Substitutions in a nanobody directed at a DUF4936 domain-containing protein from Orrella marina

The starting design is a 118-residue nanobody (VHH) that sits against a helix and a neighbouring strand of its target, a DUF4936 domain-containing protein from Orrella marina. All structures and effects on binding described here are computed predictions, not measurements. Residues are numbered sequentially along each chain, not by an antibody scheme.

Target sequence: MGTGRTCKGACRVFLFVYYKFIAQAYPSIATQLAELETTVHERFPEVSIRLLRRPEADSSGQQTWMEMYEIQGRDLPGLQSLLSELVDRLGLPPKRAIEVFIAPGE

Starting design: QVQLVESGGGLVRPGGSLRLSCAASGSNLIFKNMGWYRQAPGKQRELVARIFLDGTKKYADSVKGRFTISRDNAKNAVYLQMNSLKPEDTAVYYCNALLRVGPSKLYWGQGTQVTVSS

Here is the predicted structure of the unmutated complex.
């Protein structure tokens, strides 16, 4: 029956991950993220990834970056597990906001 | 629309050298990284070497000291100089590249065979 469920594994899921950091603490973040992107693409060939940032640091000097993922719902648990592992292994900013969305008509 | 074309594979004796090349077709392309992978029959594909836009390089332990990765950004090309080749280096070698702009995309070549044999 799962007719009331919005994501039965085949639906598209949008995962938004964003975080703040002081640039001096993460001087190689662009290279670290490129490694993460490559690894995610290898594991999930159908994933769509987009990286964004605020144009300027805030008044306290913090950068804000966002990773946007689009993936099949069945792959979301594996993606989140891989991302957690990569954040630890690559030394990326550990405090993250994580939000999951699906299209309104799903 | 982006195509990666590998070349330079072939048959070589143990101790020999080969230079693999991979060039991207297309204009106005910048890649965050480019890399070489290999897959031997019955084995999983493995990273051999990767080079990033900032010049950082990574190598598999099994090839350190023998293989050198380099890139030519003007030609959108990546190279793998393979020295002191061993039979265990026999594999299909694949190039890949991560596009810098727009949605993140990882492009793969079709592969080129490297055979190290007497």
């Amino acid at each position: 029956m799962g007719t009331g469920r919005t994501c039965k594994g085949a639906c598209r899921v949008f995962l938004f991950v964003y975080y703040k950091f002081i640039a001096q603490a993460y001087p190689s973040i662009a290279t670290q993220l490129a490694e993460l992107e490559t690894t995610v693409h290898e594991r999930f060939p159908e994933v769509s990834i987009r990286l964004l940032r605020r144009p300027e640091a805030d008044s306290s000097g913090q950068q804000t970056w966002m990773e946007m993922y689009e993936i099949q719902g069945r792959d979301l648990p594996g993606l989140q597990s891989l991302l957690s592992e990569l954040v630890d292994r690559l030394g990326l900013p550990p405090k993250r906001a994580i939000e999951v969305f699906i299209a309104p008509g799903e | 629309q982006v195509q990666l074309v590998e070349s330079g594979g072939g048959l070589v004796r143990p101790g020999g050298s080969l230079r693999l090349s991979c060039a991207a077709s297309g204009s106005n392309l910048i890649f965050k990284n480019m890399g070489w992978y290999r897959q031997a029959p019955g084995k999983q594909r493995e990273l051999v070497a990767r080079i990033f836009l900032d010049g950082t390089k990574k190598y598999a332990d099994s090839v350190k000291g023998r293989f050198t990765i380099s890139r030519d950004n003007a030609k959108n090309a990546v190279y793998l100089q393979m020295n002191s080749l061993k039979p265990e280096d026999t594999a299909v070698y694949y190039c890949n590249a991560l596009l810098r702009v727009g949605p993140s995309k990882l492009y793969w070549g079709q592969g080129t065979q490297v055979t190290v044999s007497s």

Binder F52 and L98 lie against the target helix around A34, and binder L106 covers target T38 and H41. Binder K32, R50 and K58 form salt bridges with target E37, E42 and E35, respectively, while binder N33, Y37 and D54 hydrogen-bond to the helix. In CDR3, S104 hydrogen-bonds to target E37 and H41 and pairs its backbone with that of I49 on the target strand. Each mutant is made from and compared with the template, the best design so far.

1. The N33I/L98W mutant is dropped, as it is predicted to bind far worse. In the template, N33 in CDR1 hydrogen-bonds to target T38 and the A34 backbone, and L98 in CDR3 rests on target A34 and E37. The mutant cannot be placed reliably. Tryptophan may be too bulky this close to the helix, but neither substitution is tested alone.

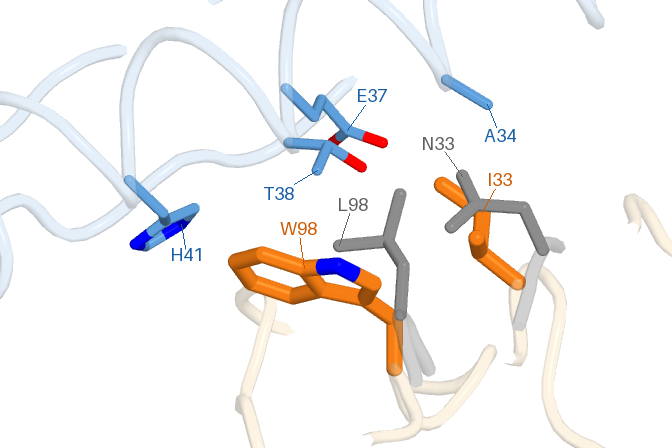
N33I and L98W beside target A34, E37, T38 and H41, with old side chains gray, new ones orange and target residues blue. Dashes in these pictures mark polar contacts in a single prediction; the description keeps to bonds found in a majority of the models.

2. With L29F and I30P, the modelled hold on the target is tighter, and this mutant becomes the template. Neither CDR1 position makes a consistent target contact before or after. Binder R100 takes over from K32 in the salt bridge to target E37 and meets target L51, binder L106 reaches target E42, and K32 eases away from target A34. The substitutions may act indirectly, by reshaping or stiffening CDR1.

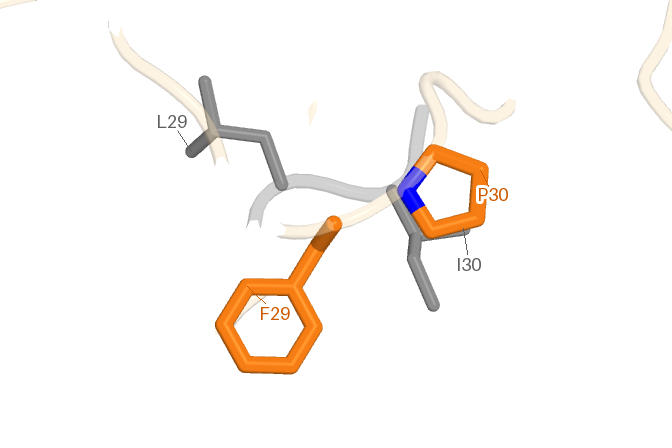
L29F and I30P, with no target residue near enough to be drawn.

3. The predicted effect of F52Y and L98D on binding, judged against the template, is a large reduction. F52 in CDR2 normally covers target T31, A34 and E35, and binder L98 lies on target A34 and E37. No dependable pose emerges for the mutant. Aspartate would put a negative charge beside target E37 in place of a nonpolar contact, a plausible cost, although the tyrosine may also contribute.

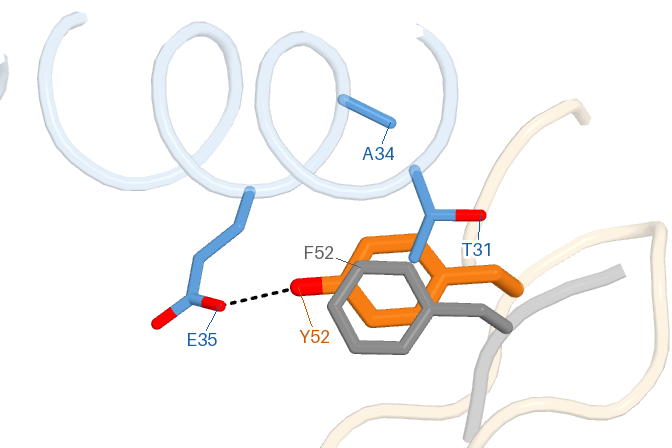
F52Y with target T31, A34 and E35.

4. The P103S/L106G mutant is expected to bind far worse and is set aside. In the template's CDR3, P103 leans on target R50 and L106 spans target T38, H41 and E42. Serine only grazes the strand and glycine only grazes H41, while binder Y37 and R50 lose their polar bonds to target E42. Removing nonpolar bulk appears to loosen this end of the interface.

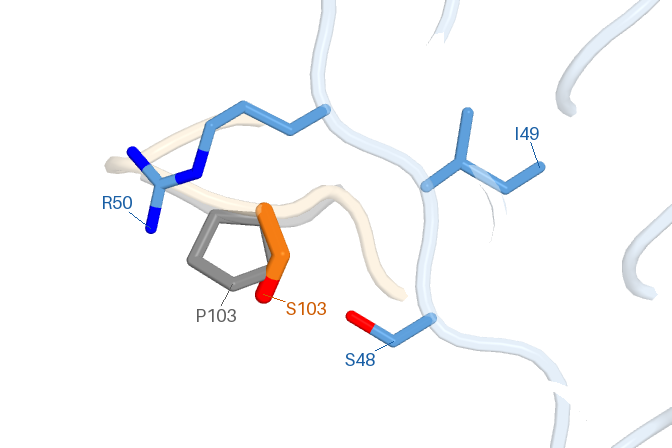
P103S with target S48, I49 and R50.

5. With N33S and F52K, the computed hold is far looser. The template has binder N33 bonded to target A34 and T38 and binder F52 lying along the helix, whereas the mutant's position is uncertain. Lysine could in principle pair with target E35, but it probably cannot replace the broad surface of an aromatic ring. The serine's share is unknown.

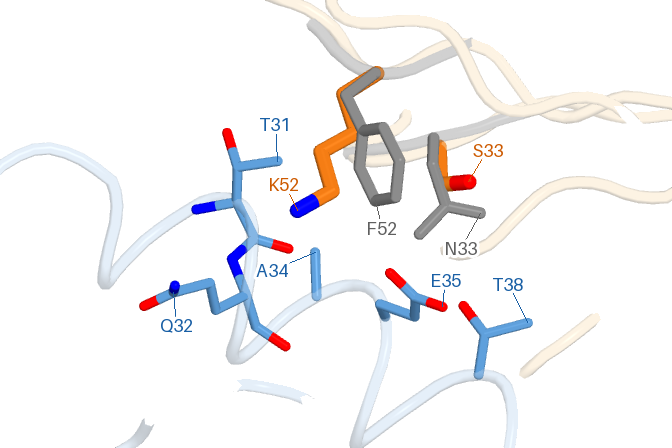
N33S and F52K, overlaid on the template's pose, with target T31, Q32, A34, E35 and T38.

6. The effect of P103L and S104Q is a large fall in predicted binding. Binder P103 ordinarily contacts target R50, while S104 ties CDR3 to both the target helix and strand. The mutant has no trustworthy placement. Glutamine may be too long for the serine's niche, and losing proline may relax the turn that presents it.

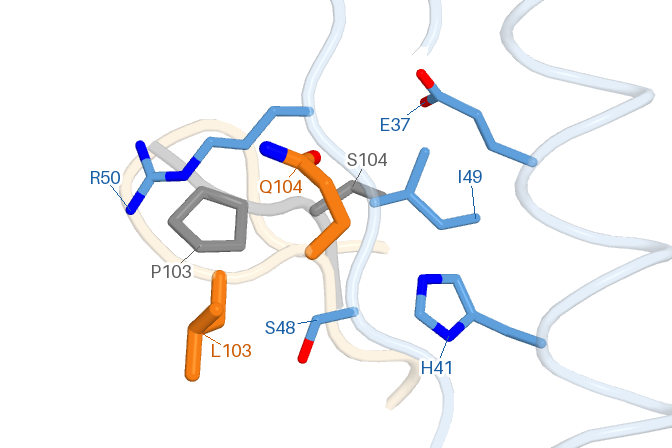
P103L and S104Q with target E37, H41, S48, I49 and R50.

7. The K32P/R50N mutant is predicted to bind better and is kept as the template. Binder position 32 only brushes target A34 with either side chain. In CDR2, R50 forms salt bridges with target E35 and E42 and rests on T38, whereas asparagine makes no lasting contact. Framework R45 now pairs with target E42 and binder D54 settles against target T31, although hydrogen bonds from binder N33 to target A34 and binder Y37 to target E42 disappear. The new pairing may compensate for the lost arginine, and proline may steady CDR1.

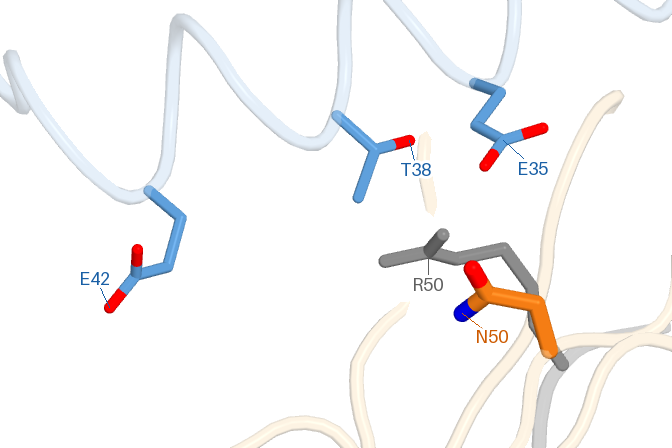
Binder R50N with target E35, T38 and E42.

8. With F52Y and D54H, the predicted hold is much looser. Tyrosine covers target T31, A34 and E35 as phenylalanine does, but histidine keeps neither the hydrogen bond nor the packing that D54 makes with target T31. The contacts point to position 54, though a penalty for the added hydroxyl at 52 cannot be excluded.

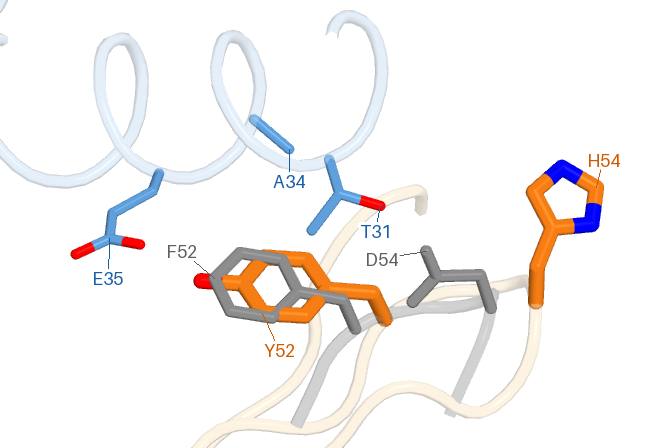
F52Y and D54H with target T31, A34 and E35.

9. The computed effect of T56I and K105Y on binding is a large reduction. Binder T56 and K105 lightly touch target T31 and H41, respectively, and neither replacement keeps a regular contact. The binder shifts, and its D54 no longer packs against target T31. The marginal contacts at the substituted positions do not explain so large a loss.

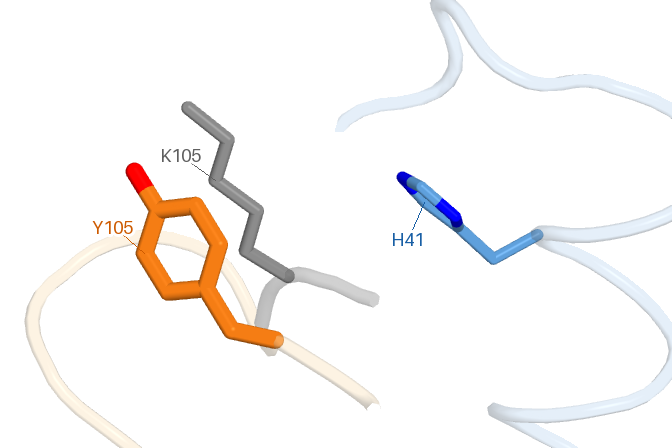
K105Y with target H41.

10. The L98I/P103I mutant is discarded, with far worse predicted binding. Binder I98 contacts target E37, T38 and H41 but leaves A34, while I103 stays on target R50. Binder T56 and S104 gain packing, whereas binder D54 and K58 lose theirs on target T31 and E35. Side chains that branch next to the backbone may strain CDR3, but these mixed changes give no clear explanation.

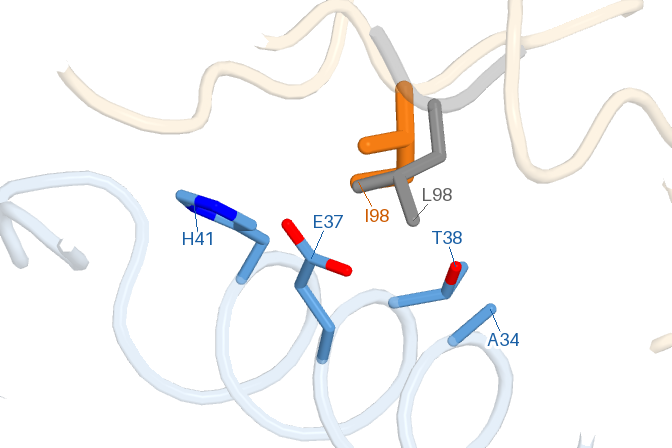
L98I with target A34, E37, T38 and H41.

11. With K58D and R100Y, the modelled hold is far looser. In the template, K58 pairs with target E35, and R100 pairs with target E37 and hydrogen-bonds to the target's A30 backbone. The mutant finds no convincing pose. Removing these positive charges and adding a negative one probably suits the acidic helix poorly.

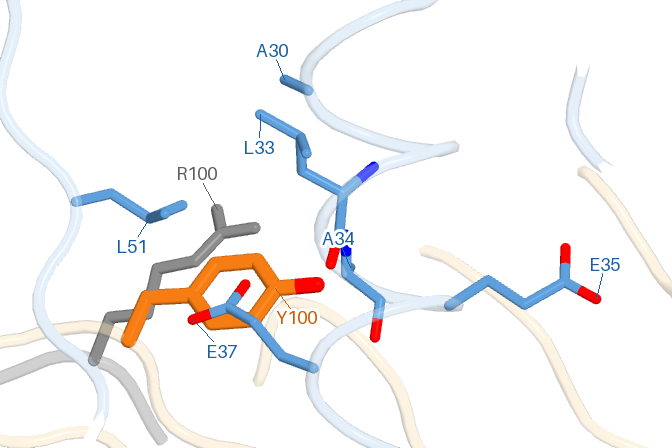
R100Y, overlaid on the template's pose, with target A30, L33, A34, E35, E37 and L51.

12. The effect of D54Y and S104N, relative to the template, is a steep decline in predicted binding. Binder D54 normally bonds to target T31, and S104 to target E37, H41 and I49. The mutant's placement is too uncertain to assign new contacts. Both replacements can form hydrogen bonds, but they may be too large to reproduce the original geometry.

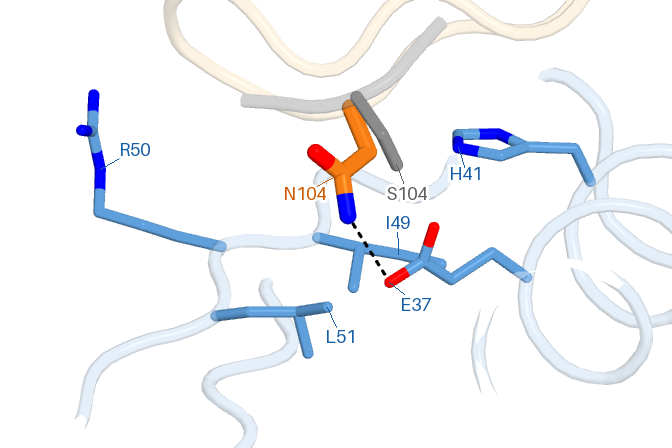
S104N with target E37, H41, I49, R50 and L51.

13. The N33V/S104G mutant is computed to bind far worse and is not kept. Valine gives up the hydrogen bond of binder N33 to target T38 and only skims the helix. Glycine retains the backbone bonds to target H41 and I49 but lacks the serine's side-chain bonds to E37 and H41. Binder D54 also loses its packing on target T31. The serine hydroxyl appears to matter, although valine may share the cost.

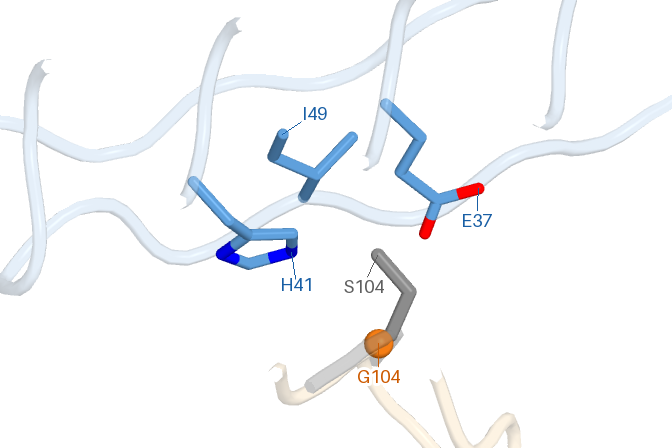
S104G with target E37, H41 and I49.

14. With D54T and R100H, the expected hold is much looser. Threonine still hydrogen-bonds to target T31 but no longer packs against it. Histidine touches and hydrogen-bonds to target E37, without the arginine's salt bridge or its reach to the target's A30 backbone. A shorter, mostly neutral side chain is probably a poor substitute here, though its effect is not isolated.

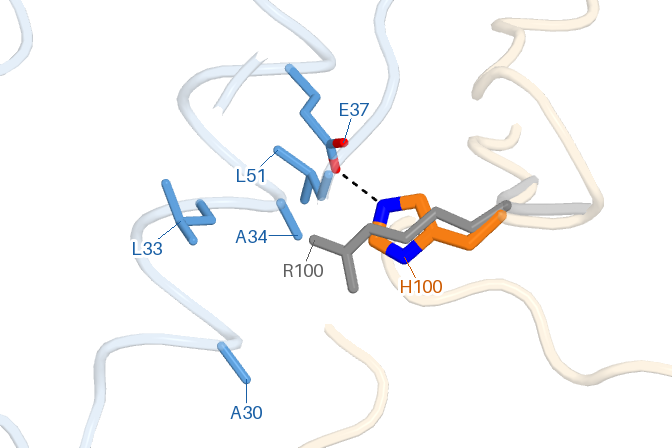
R100H with target A30, L33, A34, E37 and L51.

15. The modelled effect of F52L and S104F on binding is a large reduction. The template's F52 covers target T31, A34 and E35, and its S104 links target E37, H41 and I49. No reliable arrangement is found for the mutant. Leucine offers less flat surface, and phenylalanine at 104 removes the hydroxyl and probably crowds the space between helix and strand.

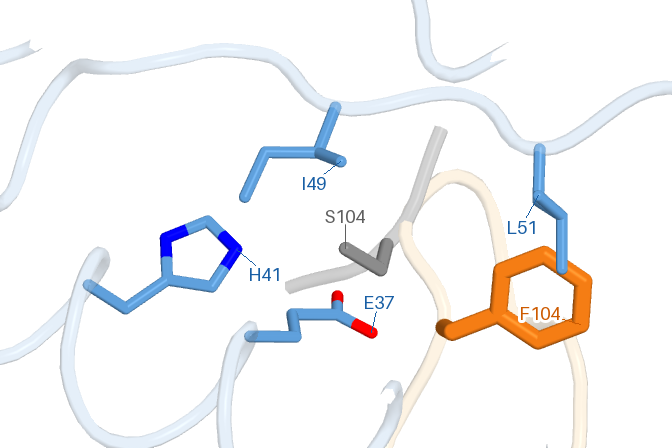
S104F with target E37, H41, I49 and L51.

16. The P32I/N33A mutant is predicted to bind better and becomes the template. Isoleucine rests on target A34, which proline scarcely reaches, while alanine gives up the hydrogen bond to target T38. Binder T56 gains packing on target T31, and binder K58 loses packing on target E35 but keeps its salt bridge. Added nonpolar contact may drive the gain. The N33 hydrogen bond appears dispensable here, so its loss alone is unlikely to explain mutants 1, 5 and 13.

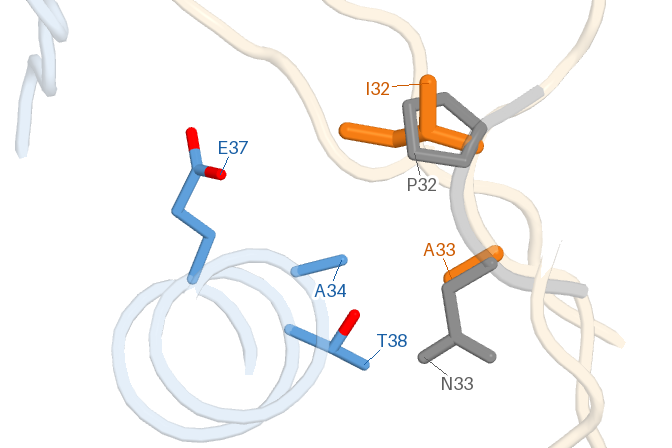
P32I and N33A with target A34, E37 and T38.

The best design is mutant 16, which carries L29F, I30P, K32I, N33A and R50N relative to the start. It is predicted to bind far better than the starting design, and its interface is modelled with confidence.

Final design: QVQLVESGGGLVRPGGSLRLSCAASGSNFPFIAMGWYRQAPGKQRELVANIFLDGTKKYADSVKGRFTISRDNAKNAVYLQMNSLKPEDTAVYYCNALLRVGPSKLYWGQGTQVTVSS

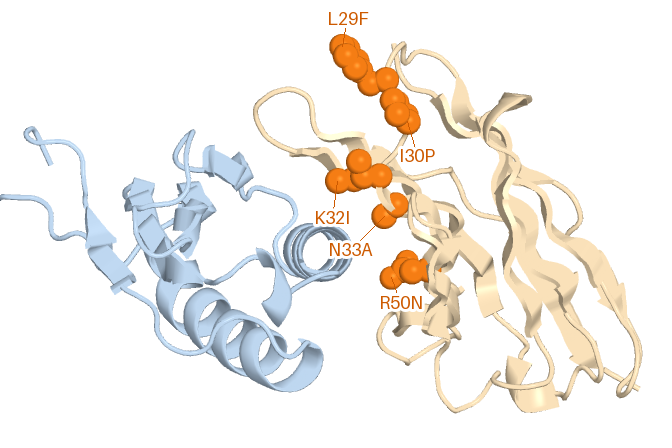
The whole final complex, with the target pale blue, the binder pale orange and side chains that differ from the start shown as orange spheres.

The predictions favor a binder that meets the target helix's glutamates with positive charges: K58 for target E35, R100 for E37 and framework R45 for E42. They also favor nonpolar cover, with binder I32, F52 and L98 around target A34, binder L106 over target T38, H41 and E42, and binder P103 against target R50. Short polar side chains complete the fit, with binder D54 at target T31 and binder S104 bonding to target E37 and H41 while its backbone pairs with I49. Away from the interface, the CDR1 pair F29 and P30 is favored, and the binder's original N33 and R50 can be given up.

The predictions disfavor enlarging or removing the side chain at binder position 104, stripping bulk from 106, placing acidic residues opposite the glutamates, and putting bulkier residues at 56 and 105 together. Even conservative substitutions at 52 and 98 occur only in mutants with much weaker predicted binding. Because every mutant carries a pair of substitutions, these preferences at single positions remain inferences.